Designing a nanobody against leucine-rich repeat-containing protein 20

The target is leucine-rich repeat-containing protein 20.

Target sequence: MQRRMGEAVARVARRVNETVESQSDTLELNLEGNLLHCLPQELGSLLYLRTINLAHNKFQHFPEPLAAAPALESINLEGNEIAEVPTEALATMSSLRSLNLRANPVCPAVRLLVRPLVPFELLLSPEGNVPTA

Starting nanobody, numbered sequentially along the chain: EVQLAESGGGLVEPGGSLRLSCAASGRITSSSFLGWGRQAPGKQRELVATISYDGGTNYVDSVKGRFTISRDNAKNTVYLQMNSLKPEDTAVYYCNALDILSASGNGTSWGQGTQVTVSS

Predicted complex (target, then binder):
């Protein structure tokens, strides 16, 4: 009796684990060049997402759903239309190691104020090469 | 899975218009972008227009002002109105669905394509 119960519990646990793993295993997303302007709020359901490439899209603001992805380490937003560094959202992203905002119209004054405030690598266009939106 | 069926292609003179339609069936969610791509002879397929579930649209520069994407969420149908057509718009046009939350990474589905030919 105990042995059969233990086996039944083990089968259920394996089935549950397999289902969860198949739904949220994504580690990297490459969405470069897709004419995107927004992300779904459900992005936080990707519990293991570490790297997202959103280069060369149409984002005008930092995509706030990125802050809901708990394991996110690297964000590439190169070549979008973002003018502001999202300091409040970034402060909540404890796993973040790199944010690439090169080729975005980030105001020069904002880059001077923000770079010393973040504990991760922040890539911005060199002064004088800031694209217009 | 998402199934996409395009229609509306054809032969048109420069300056003419065509309207493409795409019936989408299967799993379309609020994380899905619908769109149109095209592949000209000898070139890679490129996206030309996208539309989000809430109706936000984006275009490549070469078609802005000439092409209009729209969707009917009740019918899961996406349209591409193409005006002021030019010979360089000649391509096979493909309906596209992108599910951002796909576990396989690139969650992209393409239809079978419809030929658009702009010829003088």
């Amino acid at each position: 009796m105990q042995r059969r119960m233990g086996e039944a519990v083990a089968r259920v646990a394996r089935r549950v684990n397999e289902t969860v793993e198949s739904q949220s295993d994504t580690l990297e997303l490459n969405l470069e060049g897709n004419l995107l302007h927004c992300l779904p709020q459900e992005l936080g359901s990707l519990l293991y997402l570490r790297t997202i490439n959103l280069a060369h899209n149409k984002f005008q603001h930092f995509p706030e759903p990125l802050a809901a992805a708990p394991a996110l380490e690297s964000i590439n937003l190169e070549g979008n239309e973002i003018a502001e560094v999202p300091t409040e959202a970034l402060a909540t992203m404890s796993s973040l190691r790199s944010l690439n905002l090169r080729a975005n119209p980030v105001c020069p004054a904002v880059r001077l104020l923000v770079r010393p405030l973040v504990p991760f690598e922040l890539l911005l266009s060199p002064e004088g090469n800031v694209p217009t939106a | 899975e998402v199934q996409l069926a395009e229609s509306g292609g054809g032969l048109v003179e420069p300056g003419g218009s065509l309207r493409l339609s795409c019936a989408a069936s299967g799993r379309i969610t609020s994380s899905s972008f619908l769109g149109w791509g095209r592949q000209a002879p000898g070139k890679q397929r490129e996206l030309v227009a996208t539309i989000s579930y809430d109706g936000g649209t984006n275009y490549v520069d070469s078609v802005k002002g000439r092409f209009t994407i729209s969707r009917d969420n009740a019918k899961n149908t996406v349209y591409l109105q193409m005006n002021s057509l030019k010979p360089e718009d000649t391509a096979v046009y493909y309906c596209n669905a992108l599910d951002i939350l796909s576990a396989s990474g690139n969650g992209t589905s393409w239809g079978q394509g419809t030929q658009v030919t702009v010829s003088s």

Every structure and change in binding described here is a computational prediction, not an experimental observation.

The first step mutates the binder's Tyr59 to Ile, Ile100 to Val and Asn106 to Met. Ile100, in CDR3, rests against target Leu36, Leu39 and Pro40, while the other two only graze the target. Taken together, the mutations appear to strongly disfavor predicted binding, and the starting design remains the incumbent, the best so far. No reliable pose emerges. Valine may be too short to fill that hydrophobic patch, though any of the three could be responsible.

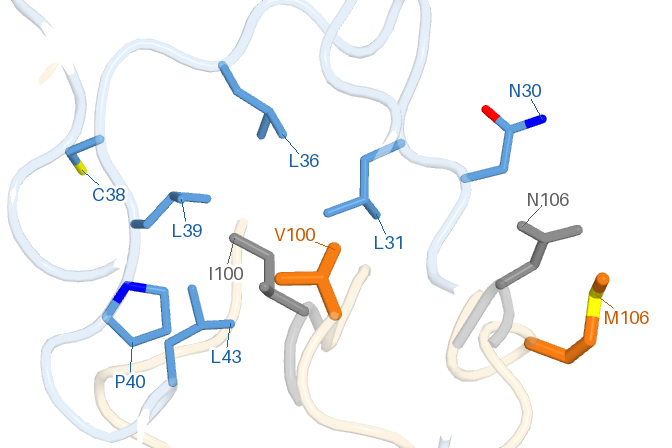
Ile100 to Val and Asn106 to Met, overlaid on the earlier pose near target Asn30, Leu36, Leu39 and Pro40, with old side chains gray, new ones orange and target residues blue. Each close-up shows one of several predicted models, with close polar atoms joined by dashes; the description keeps to bonds found in a majority of the models.

Next come Phe33 to Val in CDR1 and Asn58 to Asp in CDR2. Phe33 covers target Leu36, His37 and Cys38, and Asn58 hydrogen-bonds to target His37 and the Leu35 backbone. This form is predicted to grip the target more tightly and becomes the incumbent. Val33 touches only target Leu36, which binder Ile100 no longer contacts. Asp58 gives up the backbone bond but keeps the one to His37. Its negative charge plausibly suits the neighboring target Lys58, although the valine may contribute too.

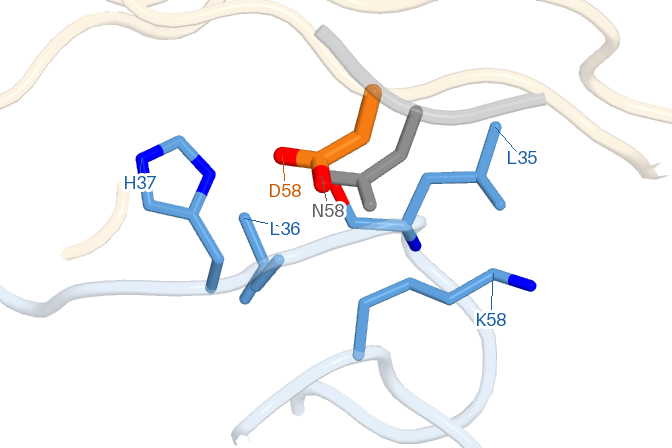
Asn58 to Asp beside target Leu35, His37 and Lys58.

In CDR3, Leu98 goes to Val and Ser104 to Arg. Leu98 lies against target Leu31 and Asn34, while Ser104 has no lasting contact. The variant is expected to engage the target far less strongly than the incumbent and is dropped. It cannot be placed with confidence. Perhaps valine falls short of Leu31, or the bulky arginine disturbs the loop.

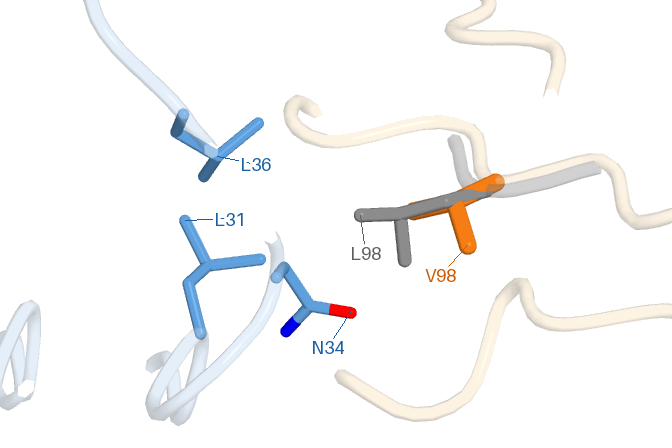
Leu98 to Val, overlaid on the earlier pose near target Leu31 and Asn34.

The next step changes Ser32 to Tyr, Ser52 to Asp and Asp58 to Glu. Neither serine holds a steady contact, while Asp58 meets target Leu35, His37 and Lys58. Placed in the incumbent, the mutations shift predicted binding favorably, and all three are carried forward. Asp52, in CDR2, adds a hydrogen bond to target His37, Glu58 keeps its predecessor's contacts, and Tyr32 finds no partner. Holding the histidine with a second acid is a likely source of the gain.

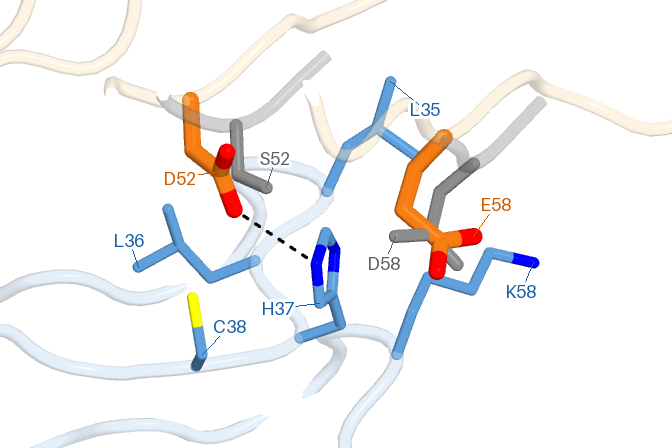
Asp58 to Glu and Ser52 to Asp around target His37, with Leu35 and Lys58.

Asp52 to Thr is then paired with Leu101 to Phe. Asp52 bonds to target His37, and Leu101, in CDR3, nestles among target Pro40, Glu42, Leu43 and Leu46. In the model, the pair appears to disfavor binding heavily and is discarded. There is no dependable pose, but threonine removes the charge beside His37, and a rigid ring may not fit where leucine does.

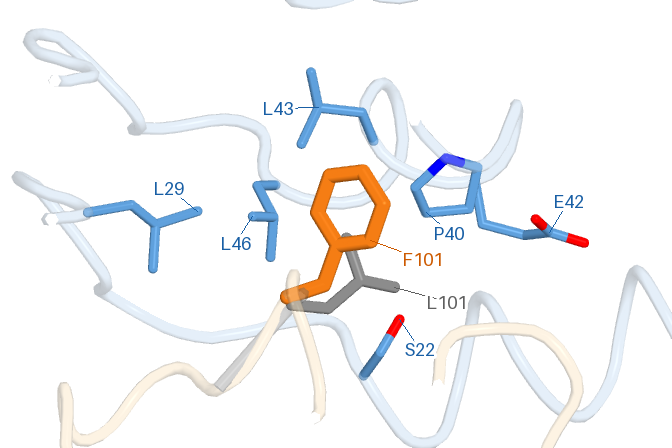
Leu101 to Phe, overlaid on the earlier pose among target Pro40, Glu42, Leu43 and Leu46.

Another step takes Ser30 to Leu, Asp52 to Gly and Ala103 to Ser. Ser30 brushes target Glu42, Asp52 bonds to His37, and Ala103 skims Thr26 and Leu29. This form is computed to grip much less tightly, so the incumbent stands. Its placement is uncertain. Glycine has no side chain to offer target His37, which may be part of the cost.

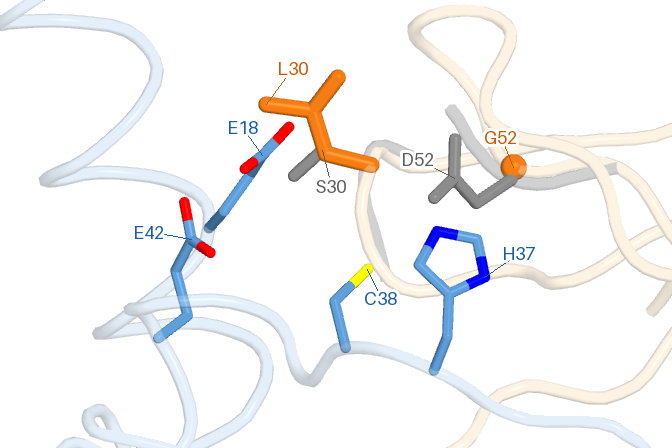
Asp52 to Gly and Ser30 to Leu, overlaid on the earlier pose near target His37 and Glu42.

Thr50 to Ile, Ile100 to Ala and Leu101 to Asn follow. Thr50, in CDR2, hydrogen-bonds to the backbone of target Leu35, and the other two cover the patch around target Pro40. The variant is predicted to engage far less strongly and is set aside. No convincing complex forms in the model. Losing the threonine hydroxyl and much of CDR3's nonpolar surface probably undermines both areas at once.

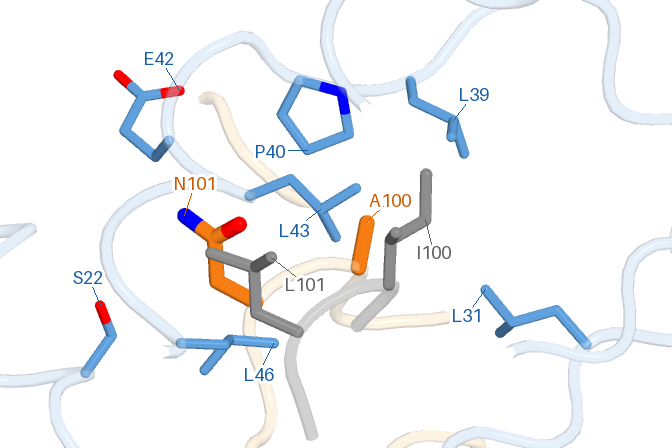
Ile100 to Ala and Leu101 to Asn, overlaid on the earlier pose near target Leu39, Pro40 and Leu43.

Now Val33 goes to Pro and Ile100 to Glu. Val33 touches target Leu36, and Ile100 leans on target Leu39 and Pro40. In the incumbent, these mutations shift computed binding sharply for the worse and are not kept. The pose is unresolved, but burying a charge against nonpolar residues is usually costly, and proline could distort CDR1.

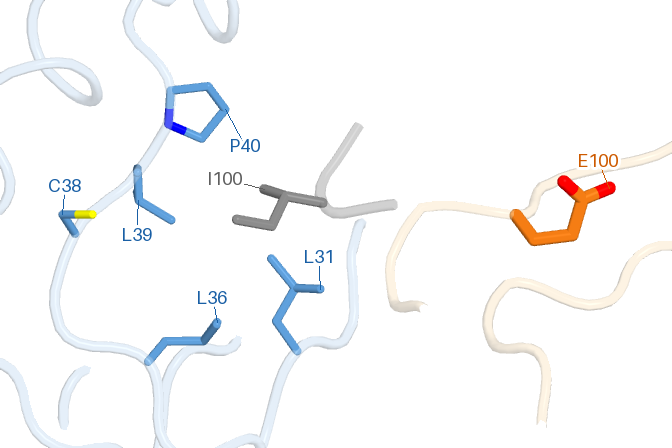
Ile100 to Glu, overlaid on the earlier pose beside target Leu39 and Pro40.

The following step combines Arg27 to Lys, Ser31 to Tyr and Gly105 to Tyr. In CDR1, Arg27 has no stable contact and Ser31 sits on target Pro40; in CDR3, Gly105 just reaches target Asn30. Together, the mutations appear to disfavor modelled binding and are dropped. Tyr31 adds contact with target Glu42 and Tyr105 hydrogen-bonds to Asn30, but binder Ile100 loses target Leu39. The large rings may gain peripheral contacts at the expense of central packing.

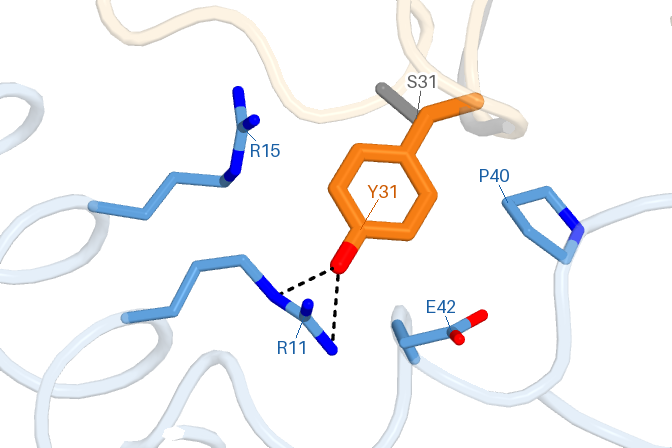
Ser31 to Tyr near target Pro40 and Glu42, with the old binder overlaid on the new pose.

Thr29 to Ser comes with Glu58 to Asn. Thr29 has no regular partner, while Glu58 bonds to target His37 and lies against Leu35 and Lys58. This form is expected to grip less tightly, leaving the incumbent in place. Ser29 also lacks a partner. Asn58 keeps the His37 bond and regains the one to the Leu35 backbone, which suggests that this extra bond is worth less than glutamate's charge and packing.

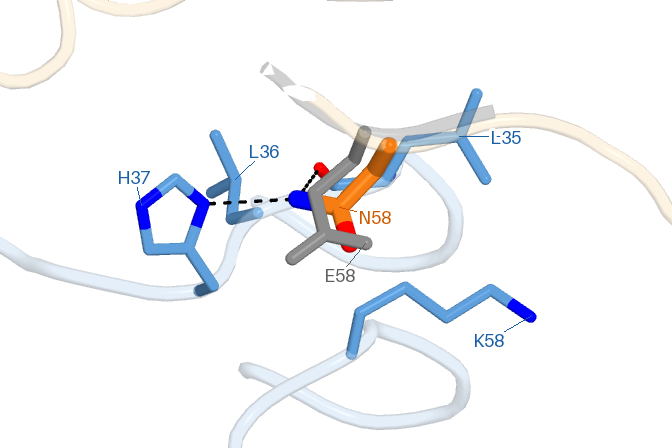
Glu58 to Asn beside target Leu35, His37 and Lys58.

Next, Arg27 becomes Tyr and Glu58 becomes Lys. Of the old residues, only the glutamate steadily touches the target, at Leu35, His37 and Lys58. The variant is predicted to engage far less strongly and is rejected. With no trustworthy pose, the natural inference is repulsion between the new lysine and the target's own Lys58.

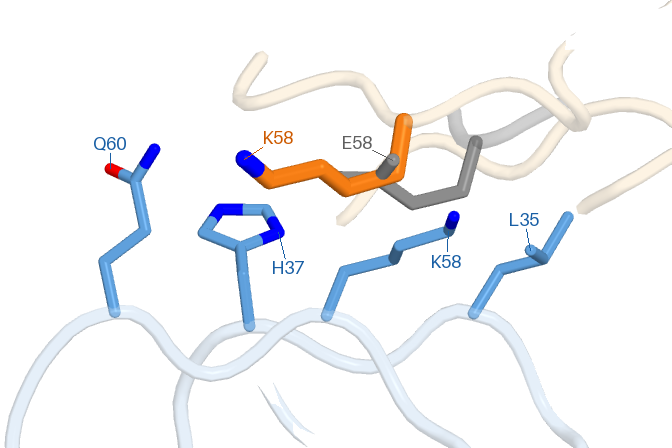
Glu58 to Lys near target His37, Lys58 and Gln60.

Arg27 to Ile, Ser31 to Lys and Glu58 to Ser are tried together. Arg27 lacks a steady contact, Ser31 meets target Pro40, and Glu58 bonds to target His37. Placed in the incumbent, they shift predicted binding unfavorably and are left behind. Lys31 only grazes Pro40, while Ser58 bonds to His37 and the Leu35 backbone. Contacts appear elsewhere, including a salt bridge from binder Asp61 to target Lys58, but apparently do not make up for what is lost.

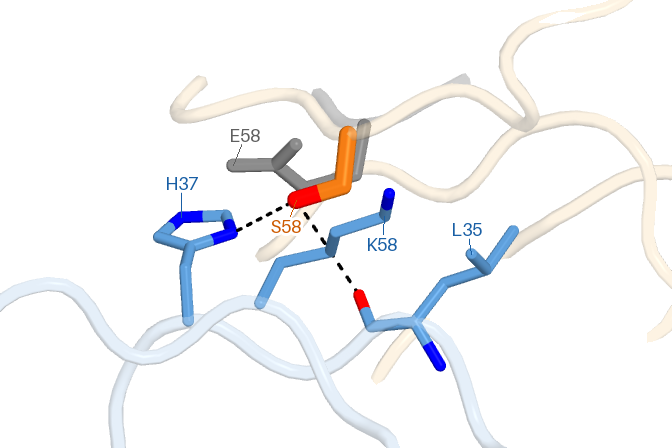
Glu58 to Ser with target Leu35, His37 and Lys58.

Within CDR2, Gly56 goes to Asn and Glu58 to Asp. Gly56 lightly touches target His37, and Glu58 spans target Leu35, His37 and Lys58. As a pair, they appear to disfavor computed binding, and the incumbent stays. Asn56 now presses on His37, binder Asp52 loses its bond there, and Asp58 misses target Lys58, although CDR3 gains backbone hydrogen bonds. Aspartate reaches that lysine in an earlier design, so crowding by Asn56 may matter as much as the shorter acid.

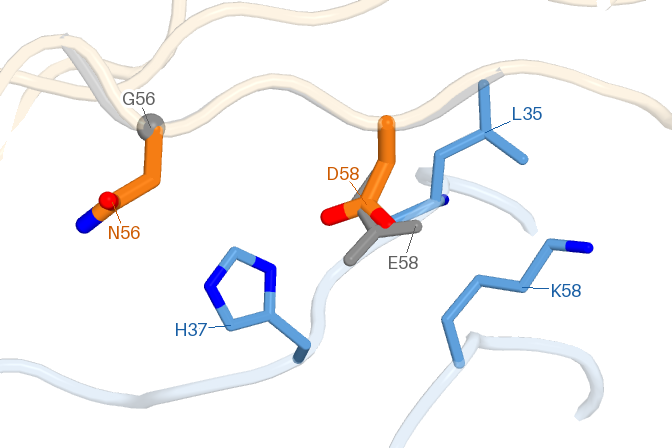
Glu58 to Asp and Gly56 to Asn near target His37 and Lys58, with the old binder overlaid on the new pose.

The next mutations are Ser31 to Met, Thr50 to Trp and Asn106 to Gln. Ser31 touches target Pro40, Thr50 bonds to the target's Leu35 backbone, and Asn106 has no persistent contact. This form is modelled as gripping far less tightly and is discarded. No clear pose results. Tryptophan lacks the hydroxyl and is probably too large to sit so near the target's backbone.

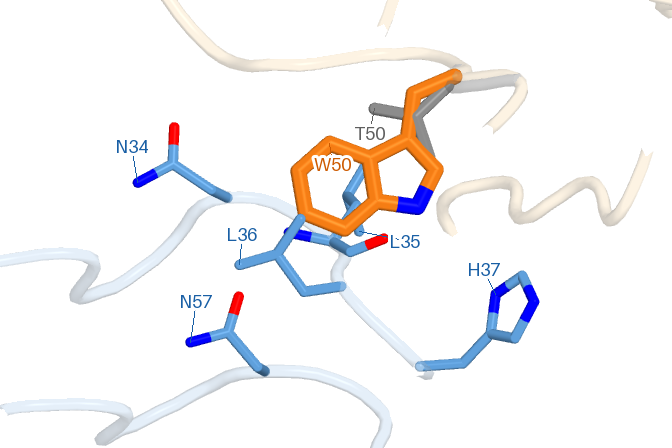
Thr50 to Trp, overlaid on the earlier pose near target Asn34, Leu35 and Leu36.

Glu58 to Asn returns, now with Leu98 to Ile. Glu58 contacts target Leu35, His37 and Lys58, and Leu98 contacts target Leu31 and Asn34. The variant is expected to engage less strongly than the incumbent and is not kept. Asn58 bonds to the Leu35 backbone but loses His37, and Ile98 loses Leu31. These losses seem to outweigh new contacts elsewhere in CDR3.

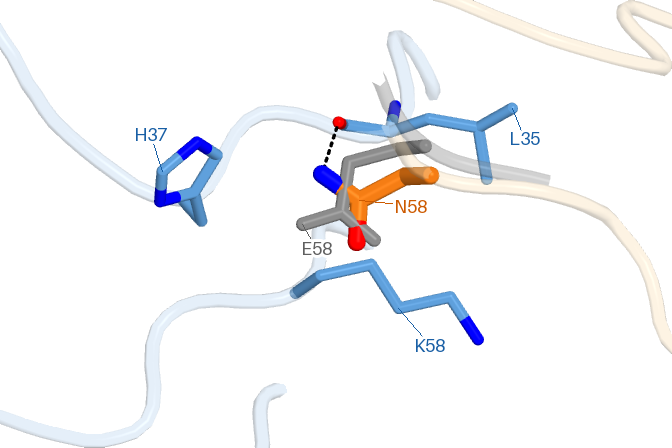
Glu58 to Asn near target Leu35, His37 and Lys58.

Then Thr29 goes to Leu, Ser31 to Ile and Leu98 to Ile. Thr29 has no steady partner, Ser31 rests on target Pro40, and Leu98 on target Leu31 and Asn34. In the incumbent, the trio causes a large unfavorable shift in predicted binding and is dropped. The model finds no reliable placement. Since Ile98 allows one in the previous step, the bulkier CDR1 residues may add to the damage.

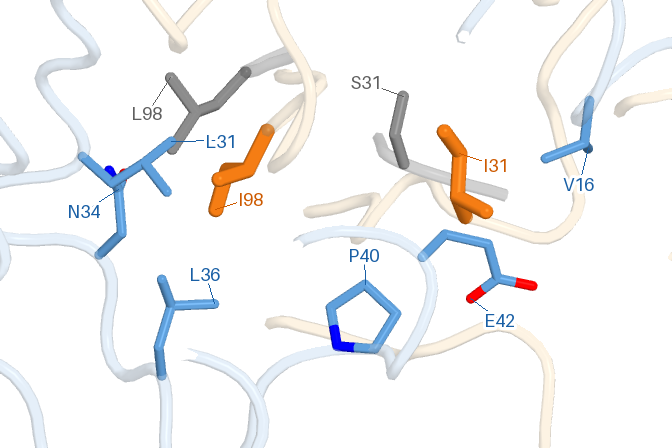
Leu98 to Ile and Ser31 to Ile with target Leu31, Asn34 and Pro40.

Another step changes Val33 to Thr, Asp52 to Ser and Glu58 to Asn. Val33 touches target Leu36, and both acids bond to target His37. Taken together, the mutations appear to strongly disfavor predicted binding, and the incumbent holds. Thr33 keeps Leu36 and Asn58 still bonds to His37, but Ser52 only brushes the histidine, and binder Ile100 loses target Leu39. Removing both acids is a plausible cause.

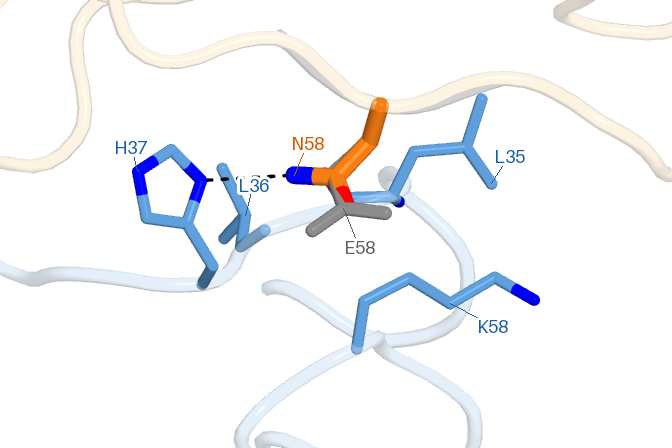
Glu58 to Asn near target Leu35, His37 and Lys58, with the old binder overlaid on the new pose.

The best design overall comes from the fourth step and differs from the start by Ser32 to Tyr, Phe33 to Val, Ser52 to Asp and Asn58 to Glu. It is predicted to bind far better than the starting nanobody, with moderate confidence in the modelled interface.

Final sequence: EVQLAESGGGLVEPGGSLRLSCAASGRITSSYVLGWGRQAPGKQRELVATIDYDGGTEYVDSVKGRFTISRDNAKNTVYLQMNSLKPEDTAVYYCNALDILSASGNGTSWGQGTQVTVSS

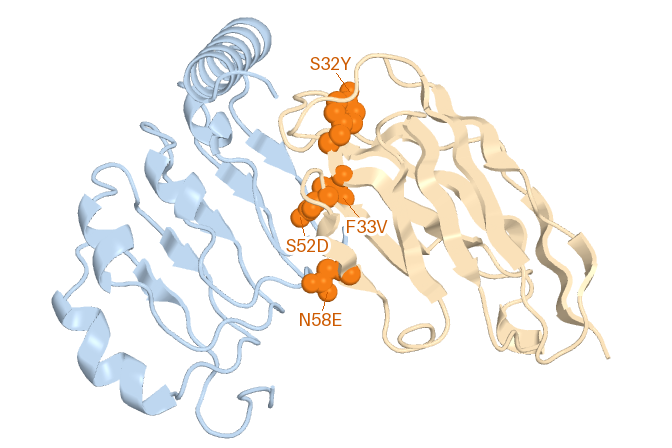
The whole final complex, with the target pale blue, the binder pale orange and side chains that differ from the start as orange spheres.

No mutation is tested alone, so the lessons are inferences from combinations. The predictions favor a binder that holds the target's Leu31 to Leu46 stretch in two ways. In CDR2, they favor acids, with Asp52 and Glu58 bonding to target His37 and the glutamate lying beside target Lys58, plus a small hydroxyl-bearing Thr50 for the target's Leu35 backbone. In CDR3, they favor aliphatic side chains: Leu98 on target Leu31, Ile100 on Leu39 and Pro40, and Leu101 against Pro40, Leu43 and Leu46. The binder's compact Ser31 and Val33, with framework Leu47 and Val60, complete the interface.

The predictions argue against a neutral or positive residue at binder position 58, giving up the acid at 52, adding bulk at 31 or 50, and shortening, reshaping or adding polarity to the hydrophobic side chains at 98, 100 and 101.